Nanobody substitutions at a site on ribosomal protein uL23

A binder at this site must cover aromatic and aliphatic side chains while satisfying the backbone groups and charges beside them, across a surface built from helices, strands and loops. The target is large ribosomal subunit protein uL23 from Onion yellows phytoplasma, possibly one domain of it, and the binder is a nanobody. All structures and outcomes here are computed, and none is measured.

Target sequence: MNKYYDLVKAPIITELTNKLIERQNKYTFKVAKTANKVEIKKALESIFQVKVLSVNTRNVLPQFKRKGKFEGYTSGYKKAICKVAPGQKIEILANE

Starting nanobody: EVQLVESGGGLVQAGGSLRLSCVASGIDFLSIGLAWYRQPPGNERDWVATIYRGIKAYADSVKGRFTVSRDNAKNTLYLQMNSLEPEDTATYYCWDNLRKIWGQGTLVTVSS

Predicted starting complex, target first:
């Protein structure tokens, strides 16, 4: 069963999330809306070979956006903030 | 049937570089998560690197020296190994986490 494999959708990279990595070793991901904390922990540990100490989640609702002449709503998603054990890291490369 | 075939291994002097390839056959596309492992002689397989949706993770022993990448058009996973050390001597395997399959392995020998 590959239930956990597809739960992690993308890293969320902002000035704030970079500070969380640097200061607290916390990584922020966009995850499947249906995923719970236990599933997210198992997924990250299986994929990246790290120990995840805690997971906090938040649902991010669809938001209205205007980009030039185009208007619409963003897709909602679930955000997961995951604390990784000291001494372990996940390398997120923006240009790859 | 889906198969993973590693290549690019060989003998190299310390400080040298090698590029390993892992070609997937019997599928239309690579899985979103792939990894490299290595098995030193007489030891267990150790994790080396993972690439998952463009996110990369490396074992501490190879960080800064190895780079994992993929070419979806060629159904190929790569491991660029720079600044090789004798301790990197091992059989290197690719791993498909989605399908739970291993490749056959390619031997890398690093001489001093």
């Amino acid at each position: 069963m590959n239930k956990y494999y597809d739960l992690v959708k993308a890293p969320i990279i902002t000035e704030l999330t970079n500070k969380l990595i640097e200061r607290q070793n916390k990584y922020t991901f966009k995850v499947a809306k249906t995923a719970n904390k236990v599933e997210i922990k198992k997924a990250l540990e299986s994929i990246f070979q790290v120990k995840v100490l805690s997971v906090n989640t938040r649902n991010v609702l669809p938001q209205f956006k205007r980009k030039g002449k185009f208007e619409g709503y963003t897709s909602g998603y679930k955000k997961a903030i995951c604390k990784v054990a000291p001494g372990q890291k996940i390398e997120i490369l923006a240009n790859e | 049937e889906v198969q993973l075939v590693e290549s690019g291994g060989g003998l190299v002097q310390a400080g040298g570089s090698l590029r390993l390839s892992c070609v997937a056959s019997g599928i239309d596309f690579l899985s979103i998560g792939l990894a490299w492992y290595r098995q030193p002689p007489g030891n267990e397989r150790d994790w080396v690197a993972t690439i998952y949706r463009g996110i990369k993770a490396y074992a501490d022993s190879v960080k800064g020296r190895f780079t994992v990448s993929r070419d979806n058009a060629k159904n190929t996973l790569y491991l660029q190994m720079n600044s090789l050390e004798p301790e990197d001597t091992a059989t290197y395997y690719c791993w498909d986490n989605l399908r739970k399959i291993w490749g056959q392995g390619t031997l890398v020998t690093v001489s001093s």

Numbering runs sequentially along each chain, not by an antibody scheme. Initially, binder CDR1 and CDR3 meet target Tyr5, while CDR2 reaches from Tyr5 across Ile47 and Phe48 to Glu91. Every substitution is in the binder, and each step is compared with the best design so far.

1. Gly54Asn in CDR2 is paired with Leu98Glu in CDR3. Gly54 grazes target Leu93, while Leu98 rests on target Tyr5 and hydrogen-bonds through its backbone to Asn2. The pair is computed to be unfavorable and is dropped. No reliable pose emerges, and neither substitution can be blamed individually.

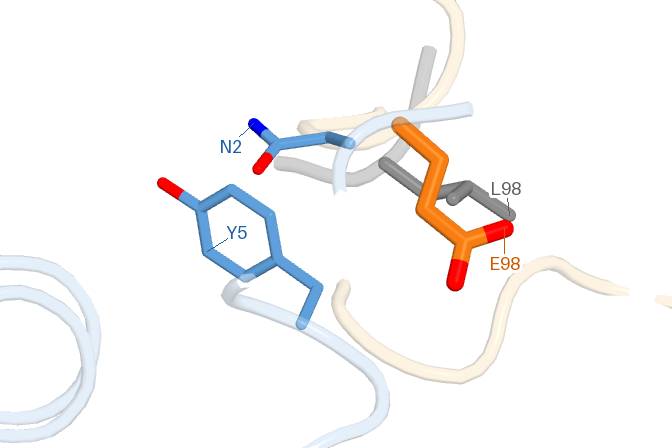
Leu98Glu near target Asn2 and Tyr5, with the old side chain gray, the new one orange and target residues blue. Dashes in these pictures mark polar contacts in a single prediction; some don't hold up in repeat predictions, and the text doesn't count them.

2. Gly33Ser adds a small polar side chain in CDR1, where the glycine backbone hydrogen-bonds to target Tyr5. The computed effect is unfavorable, so the starting design stays. The binder's placement becomes uncertain, leaving no contacts to explain why.

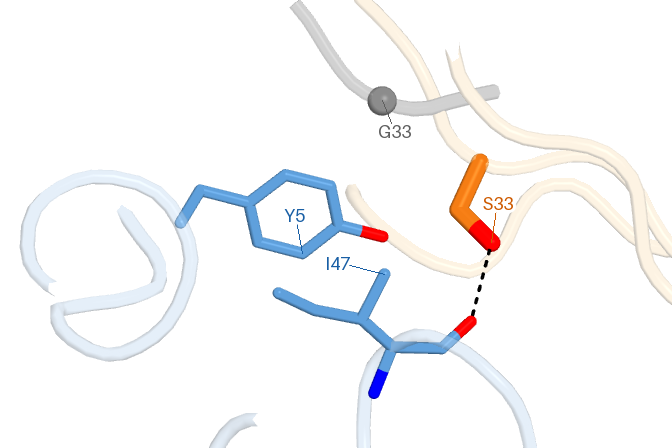
Gly33Ser near target Tyr5 and Ile47.

3. Gly33Ser and Leu98Glu, both at positions touching target Tyr5, are combined with Ala59Val, at a CDR2 position with no consistent contact. The set is computed to be favorable and is carried forward. Ser33 keeps the backbone bond, packs against target Tyr5 and Ile47, and hydrogen-bonds to the Ile47 backbone. Glu98 bonds to target Asn2, and Val59 brushes Gly87. Binder Thr50 shifts its hydrogen bond from the backbone of target Ile47 to that of Phe48, and binder Trp47 gains target Val50 and Gln88. Given step 2, the serine's value appears to depend on its companions.

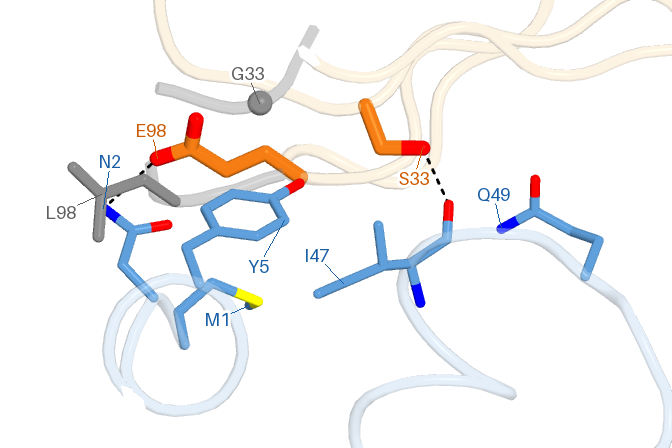
Gly33Ser and Leu98Glu with target Met1, Asn2, Tyr5, Ile47 and Gln49.

4. Ile55Asn replaces a CDR2 side chain lying against target Pro11 and Phe48. It is computed to be unfavorable and is not kept. The model cannot place the variant with confidence; an amide probably suits this nonpolar patch less well than a branched hydrocarbon.

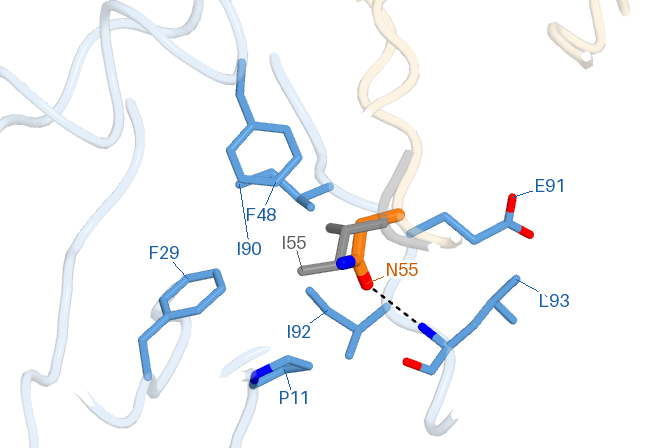
Ile55Asn near target Pro11, Phe29 and Phe48.

5. Ser31Phe in CDR1 accompanies Tyr52Arg in CDR2. Ser31 skims target Tyr5, whereas Tyr52 bonds to its backbone and packs against Tyr5, Ile47 and Phe48. Together they are computed to be unfavorable and are set aside. No dependable pose results. Losing an aromatic ring from this cluster may contribute, but the pair does not isolate that effect.

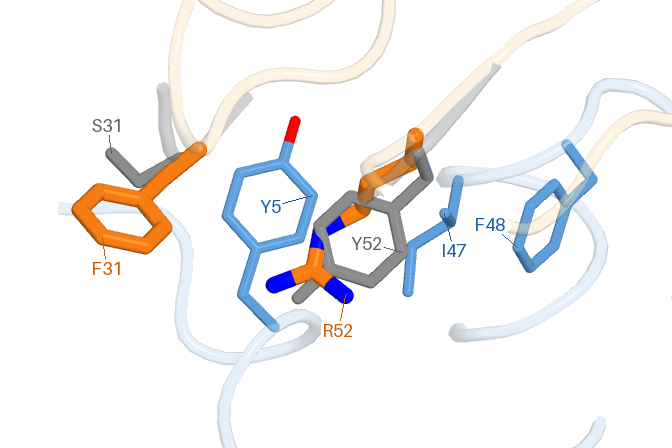
Tyr52Arg and Ser31Phe with target Tyr5, Ile47 and Phe48.

6. Gly54Asn is made alone, at a glycine now just within reach of target Glu96. The change is computed to be favorable and joins the best design so far. Asn54 hydrogen-bonds to the backbone of target Leu93 through both backbone and side chain, and lies against Glu96. Binder Arg53 gains a bond to the target Lys9 backbone, and binder Lys56 packs on Leu93. The amide plausibly helps secure this edge of CDR2, although step 1 shows that it does not ensure a gain in every background.

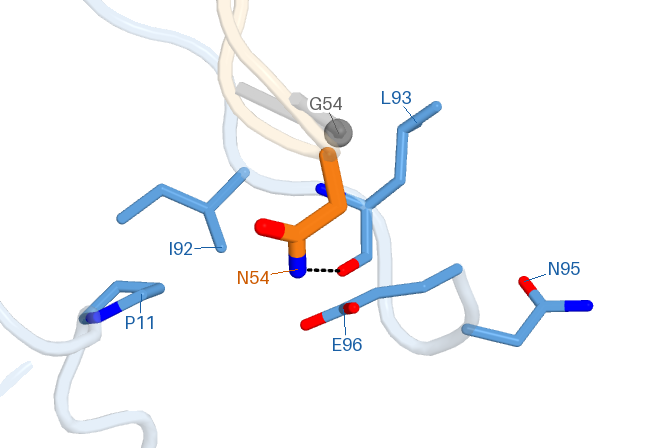
Gly54Asn near target Leu93, Asn95 and Glu96.

7. Ser33Phe, Asn54Val and Glu98Ile make three polar positions hydrophobic. Ser33 bonds to target Tyr5 and Ile47, Asn54 bonds to Leu93, and Glu98 now rests on Met1. The computed result is strongly unfavorable, and all three are discarded. The variant has no well-defined pose. Lost side-chain hydrogen bonds and crowding at position 33 are both plausible causes.

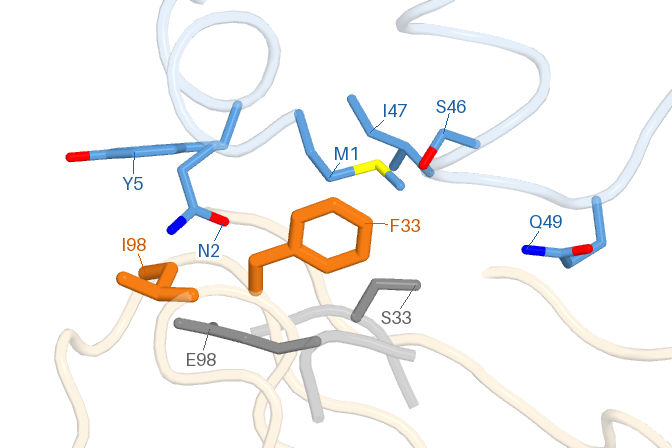
Ser33Phe and Glu98Ile with target Met1, Tyr5, Ser46 and Ile47.

8. Phe29Ser removes a CDR1 ring that has no regular contact with the target. It is computed to be strongly unfavorable, so Phe29 stays. Ser29 makes no lasting contact either, but Ser33 loses its backbone bond to target Tyr5 and its packing on Ile47, and Asn54 loses its backbone bond to Leu93. The effect seems indirect, perhaps through loop shape.

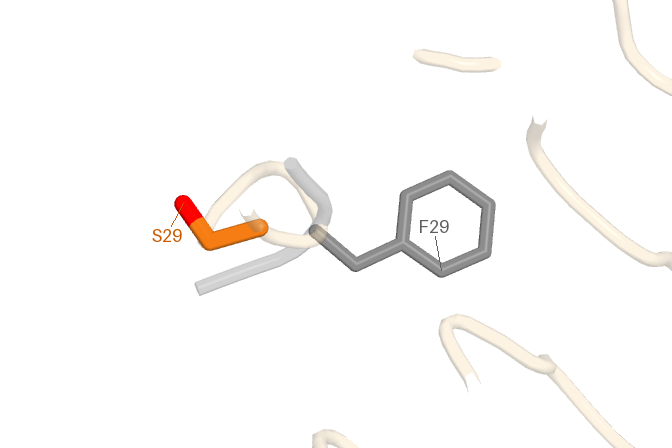
Phe29Ser, with the old binder laid onto the new pose and no target residue close enough to draw.

9. Ser33Phe is paired with Ala57Arg. Ser33 sits against target Tyr5 and Ile47, and Ala57 in CDR2 against target Phe48 and Ile90. This combination is computed to be strongly unfavorable and is dropped. No credible pose is found. Both replacements are much larger, so either could crowd the interface.

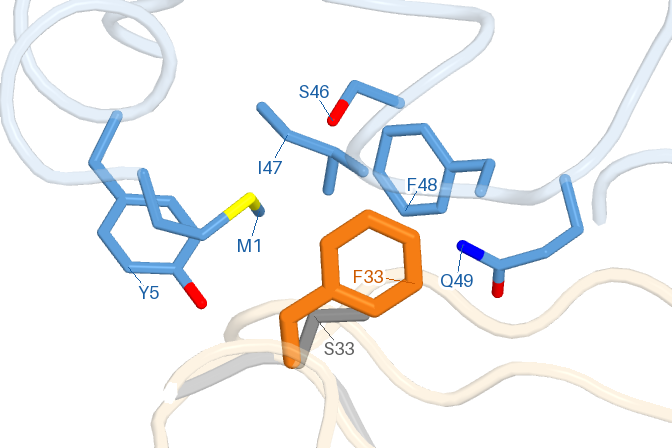
Ser33Phe near target Tyr5, Ile47 and Phe48, with the variant laid onto the earlier design's pose.

10. Ser33Lys alone replaces the hydroxyl that bonds to the backbone of target Ile47. The computed effect is strongly unfavorable, and serine is retained. With the pose unresolved, the likely explanation is that a long, charged side chain does not fit where serine lies against target Tyr5 and Ile47.

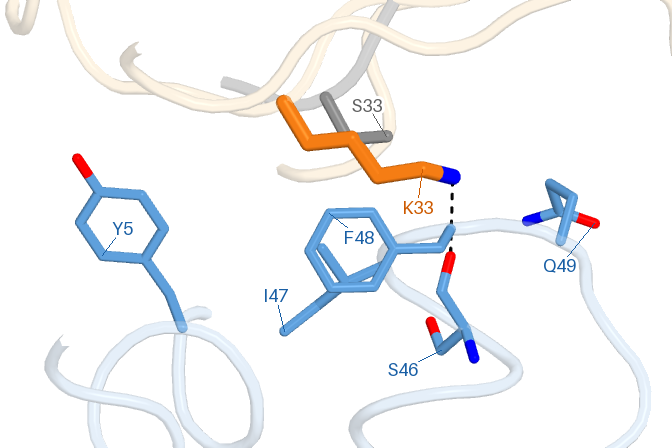
Ser33Lys near target Tyr5, Ser46 and Ile47.

11. Leu34Met alters a CDR1 residue with no persistent target contact. It is computed to be favorable and is carried forward. Met34 also stays clear of the target, so the contacts do not explain the gain; packing within the nanobody is one possibility.

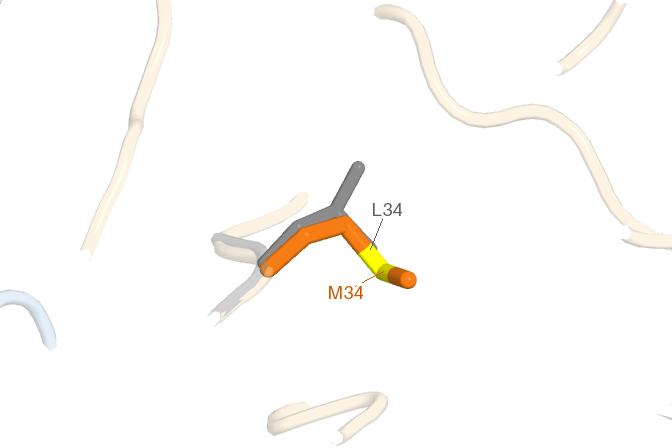
Leu34Met, with no target residue close enough to draw.

12. Tyr52Arg is made alone, replacing the ring that lies against target Tyr5, Ile47 and Phe48. The substitution is computed to be unfavorable and is not adopted. Arg52 touches the same residues, which suggests that the kind of contact matters: a flexible, charged chain probably complements this cluster less well than an aromatic ring.

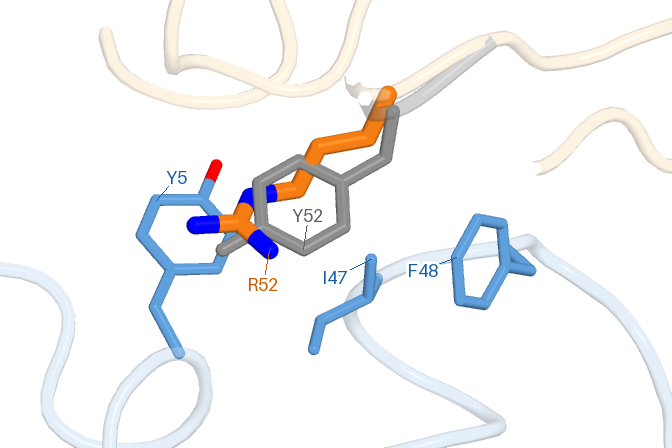
Tyr52Arg with target Tyr5, Ile47 and Phe48.

13. Ile32Val, Tyr52Arg and Ala57Trp are combined. Ile32 in CDR1 only grazes target Tyr5, Tyr52 occupies its cluster, and Ala57 lightly contacts target Phe48, Val50, Lys89 and Ile90. The set is computed to be strongly unfavorable and is discarded. It yields no reliable pose. Arg52 is already a liability alone, and tryptophan may overfill the space at position 57.

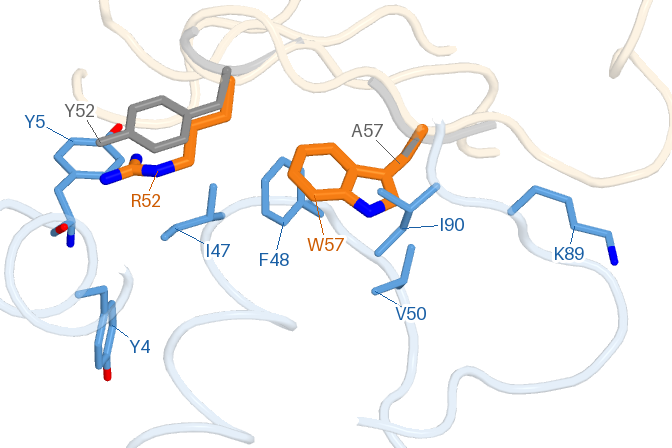
Ala57Trp and Tyr52Arg near target Tyr5, Phe48 and Ile90, with the variant laid onto the earlier design's pose.

14. Phe29Ser is paired with Ile32Leu. Phe29 has no consistent target contact, and Ile32 is at the fringe of target Tyr5. The pair is computed to be favorable and becomes part of the best design so far. Leu32 packs against Tyr5, as does binder Glu98, while Ser29 stays off the target. Ser33 loses its packing on target Ile47, and Asn54 its bonds to Leu93. Better coverage of Tyr5 may outweigh these losses. Both Leu32 and Met34 are new since step 8, so the reversal cannot be assigned to one residue.

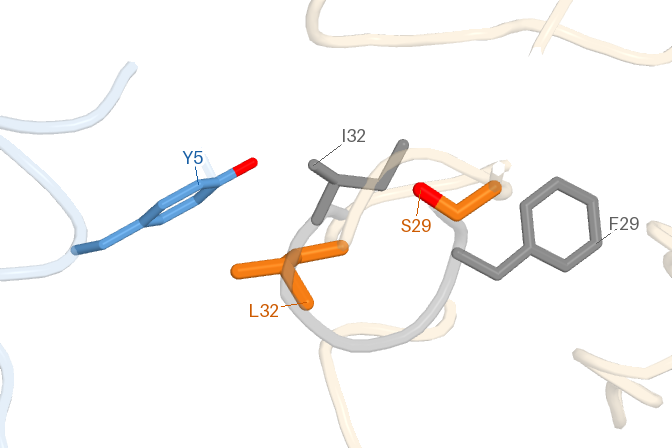
Ile32Leu and Phe29Ser with target Tyr5.

15. Ser33Ile, Ile55Tyr and Asn97Leu span all three CDRs. Ser33 bonds to the target Ile47 backbone, Ile55 covers Pro11 and Phe48, and Asn97 touches Met1 and bonds to the Ser46 backbone. The computed outcome is strongly unfavorable, and none is kept. The pose is indeterminate. Removing polar partners of the target backbone and enlarging position 55 could each contribute.

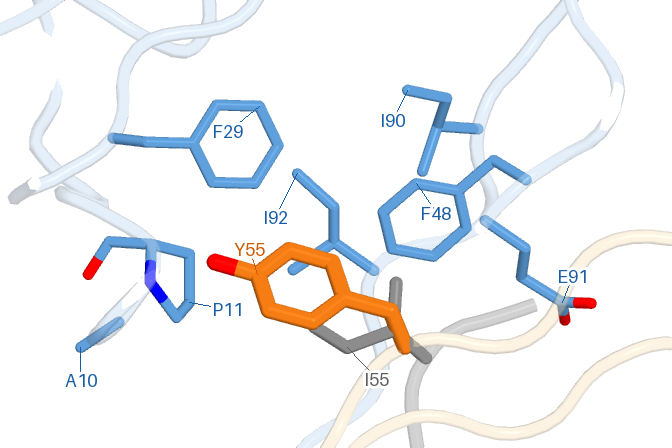
Ile55Tyr near target Pro11, Phe29, Phe48 and Ile90.

16. Ala57Pro replaces the methyl group resting on target Phe48 and Ile90. It is computed to be strongly unfavorable, so alanine stays. No trustworthy pose is obtained. Proline restricts the backbone and lacks an amide hydrogen, so it may distort the stretch where binder Lys56 pairs with the target Glu91 backbone.

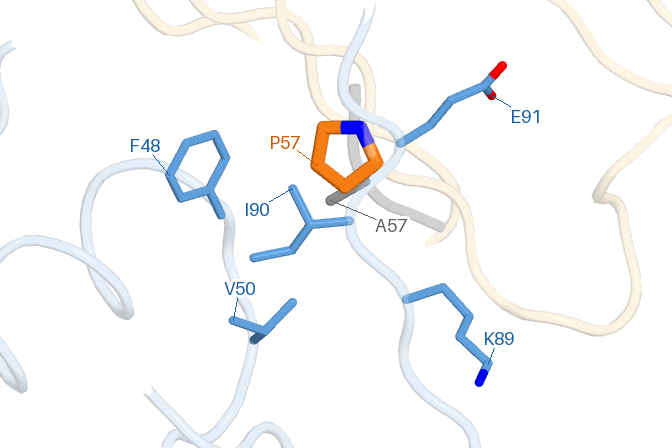
Ala57Pro near target Phe48, Ile90 and Glu91.

17. Asn97Tyr replaces the CDR3 amide that contacts target Met1 and bonds to the Ser46 backbone. The change is computed to be strongly unfavorable and is dropped. The binder again lacks a settled placement, probably because the bulky ring cannot reproduce asparagine's short-range hydrogen bond.

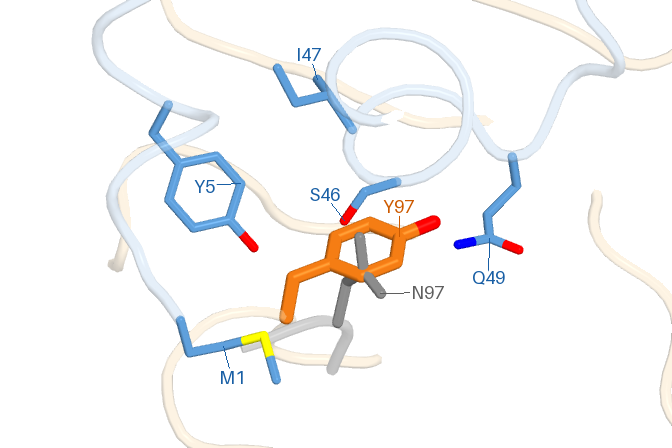
Asn97Tyr near target Met1, Tyr5 and Ser46.

The best design overall comes from step 14 and carries Phe29Ser, Ile32Leu, Gly33Ser, Leu34Met, Gly54Asn, Ala59Val and Leu98Glu. It is computed to be far more favorable than the start, although its predicted interface is only moderately confident.

Final nanobody: EVQLVESGGGLVQAGGSLRLSCVASGIDSLSLSMAWYRQPPGNERDWVATIYRNIKAYVDSVKGRFTVSRDNAKNTLYLQMNSLEPEDTATYYCWDNERKIWGQGTLVTVSS

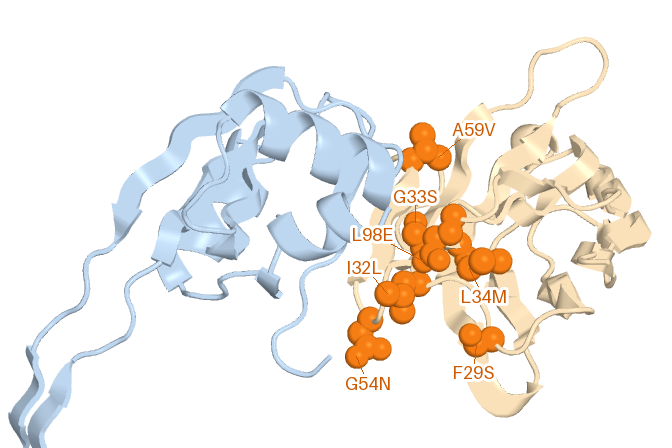
The whole final complex, with the target pale blue, the binder pale orange and side chains that differ from the start as orange spheres.

The predictions favor close nonpolar coverage of target Tyr5, Ile47, Phe48 and Pro11, supplied by binder Leu32, an aromatic ring at 52, a branched aliphatic side chain at 55 and a small alanine at 57. Beside this core, they favor short polar side chains at binder positions 33 and 97, which bond to the backbone of target Ile47 and Ser46. Binder Glu98 adds packing and a hydrogen bond at target Tyr5.

Other modelled contacts come from positions never varied. Binder Lys56, Tyr58 and Asp60 pair with the backbone of target Glu91, Lys89 and Gly87, while Asp60 and Lys63 form salt bridges with Lys89 and Glu91, respectively. Binder Trp47 and Thr50 engage the region around target Gln49.

The predictions argue against bulk at binder positions 33 and 97, arginine at 52, asparagine at 55 and proline at 57. Large residues at 57 also fare poorly, though only tested in combination. Ser29, Ser33, Asn54 and Glu98 each appear in both favorable and unfavorable steps, so they are best judged together with the residues that accompany them.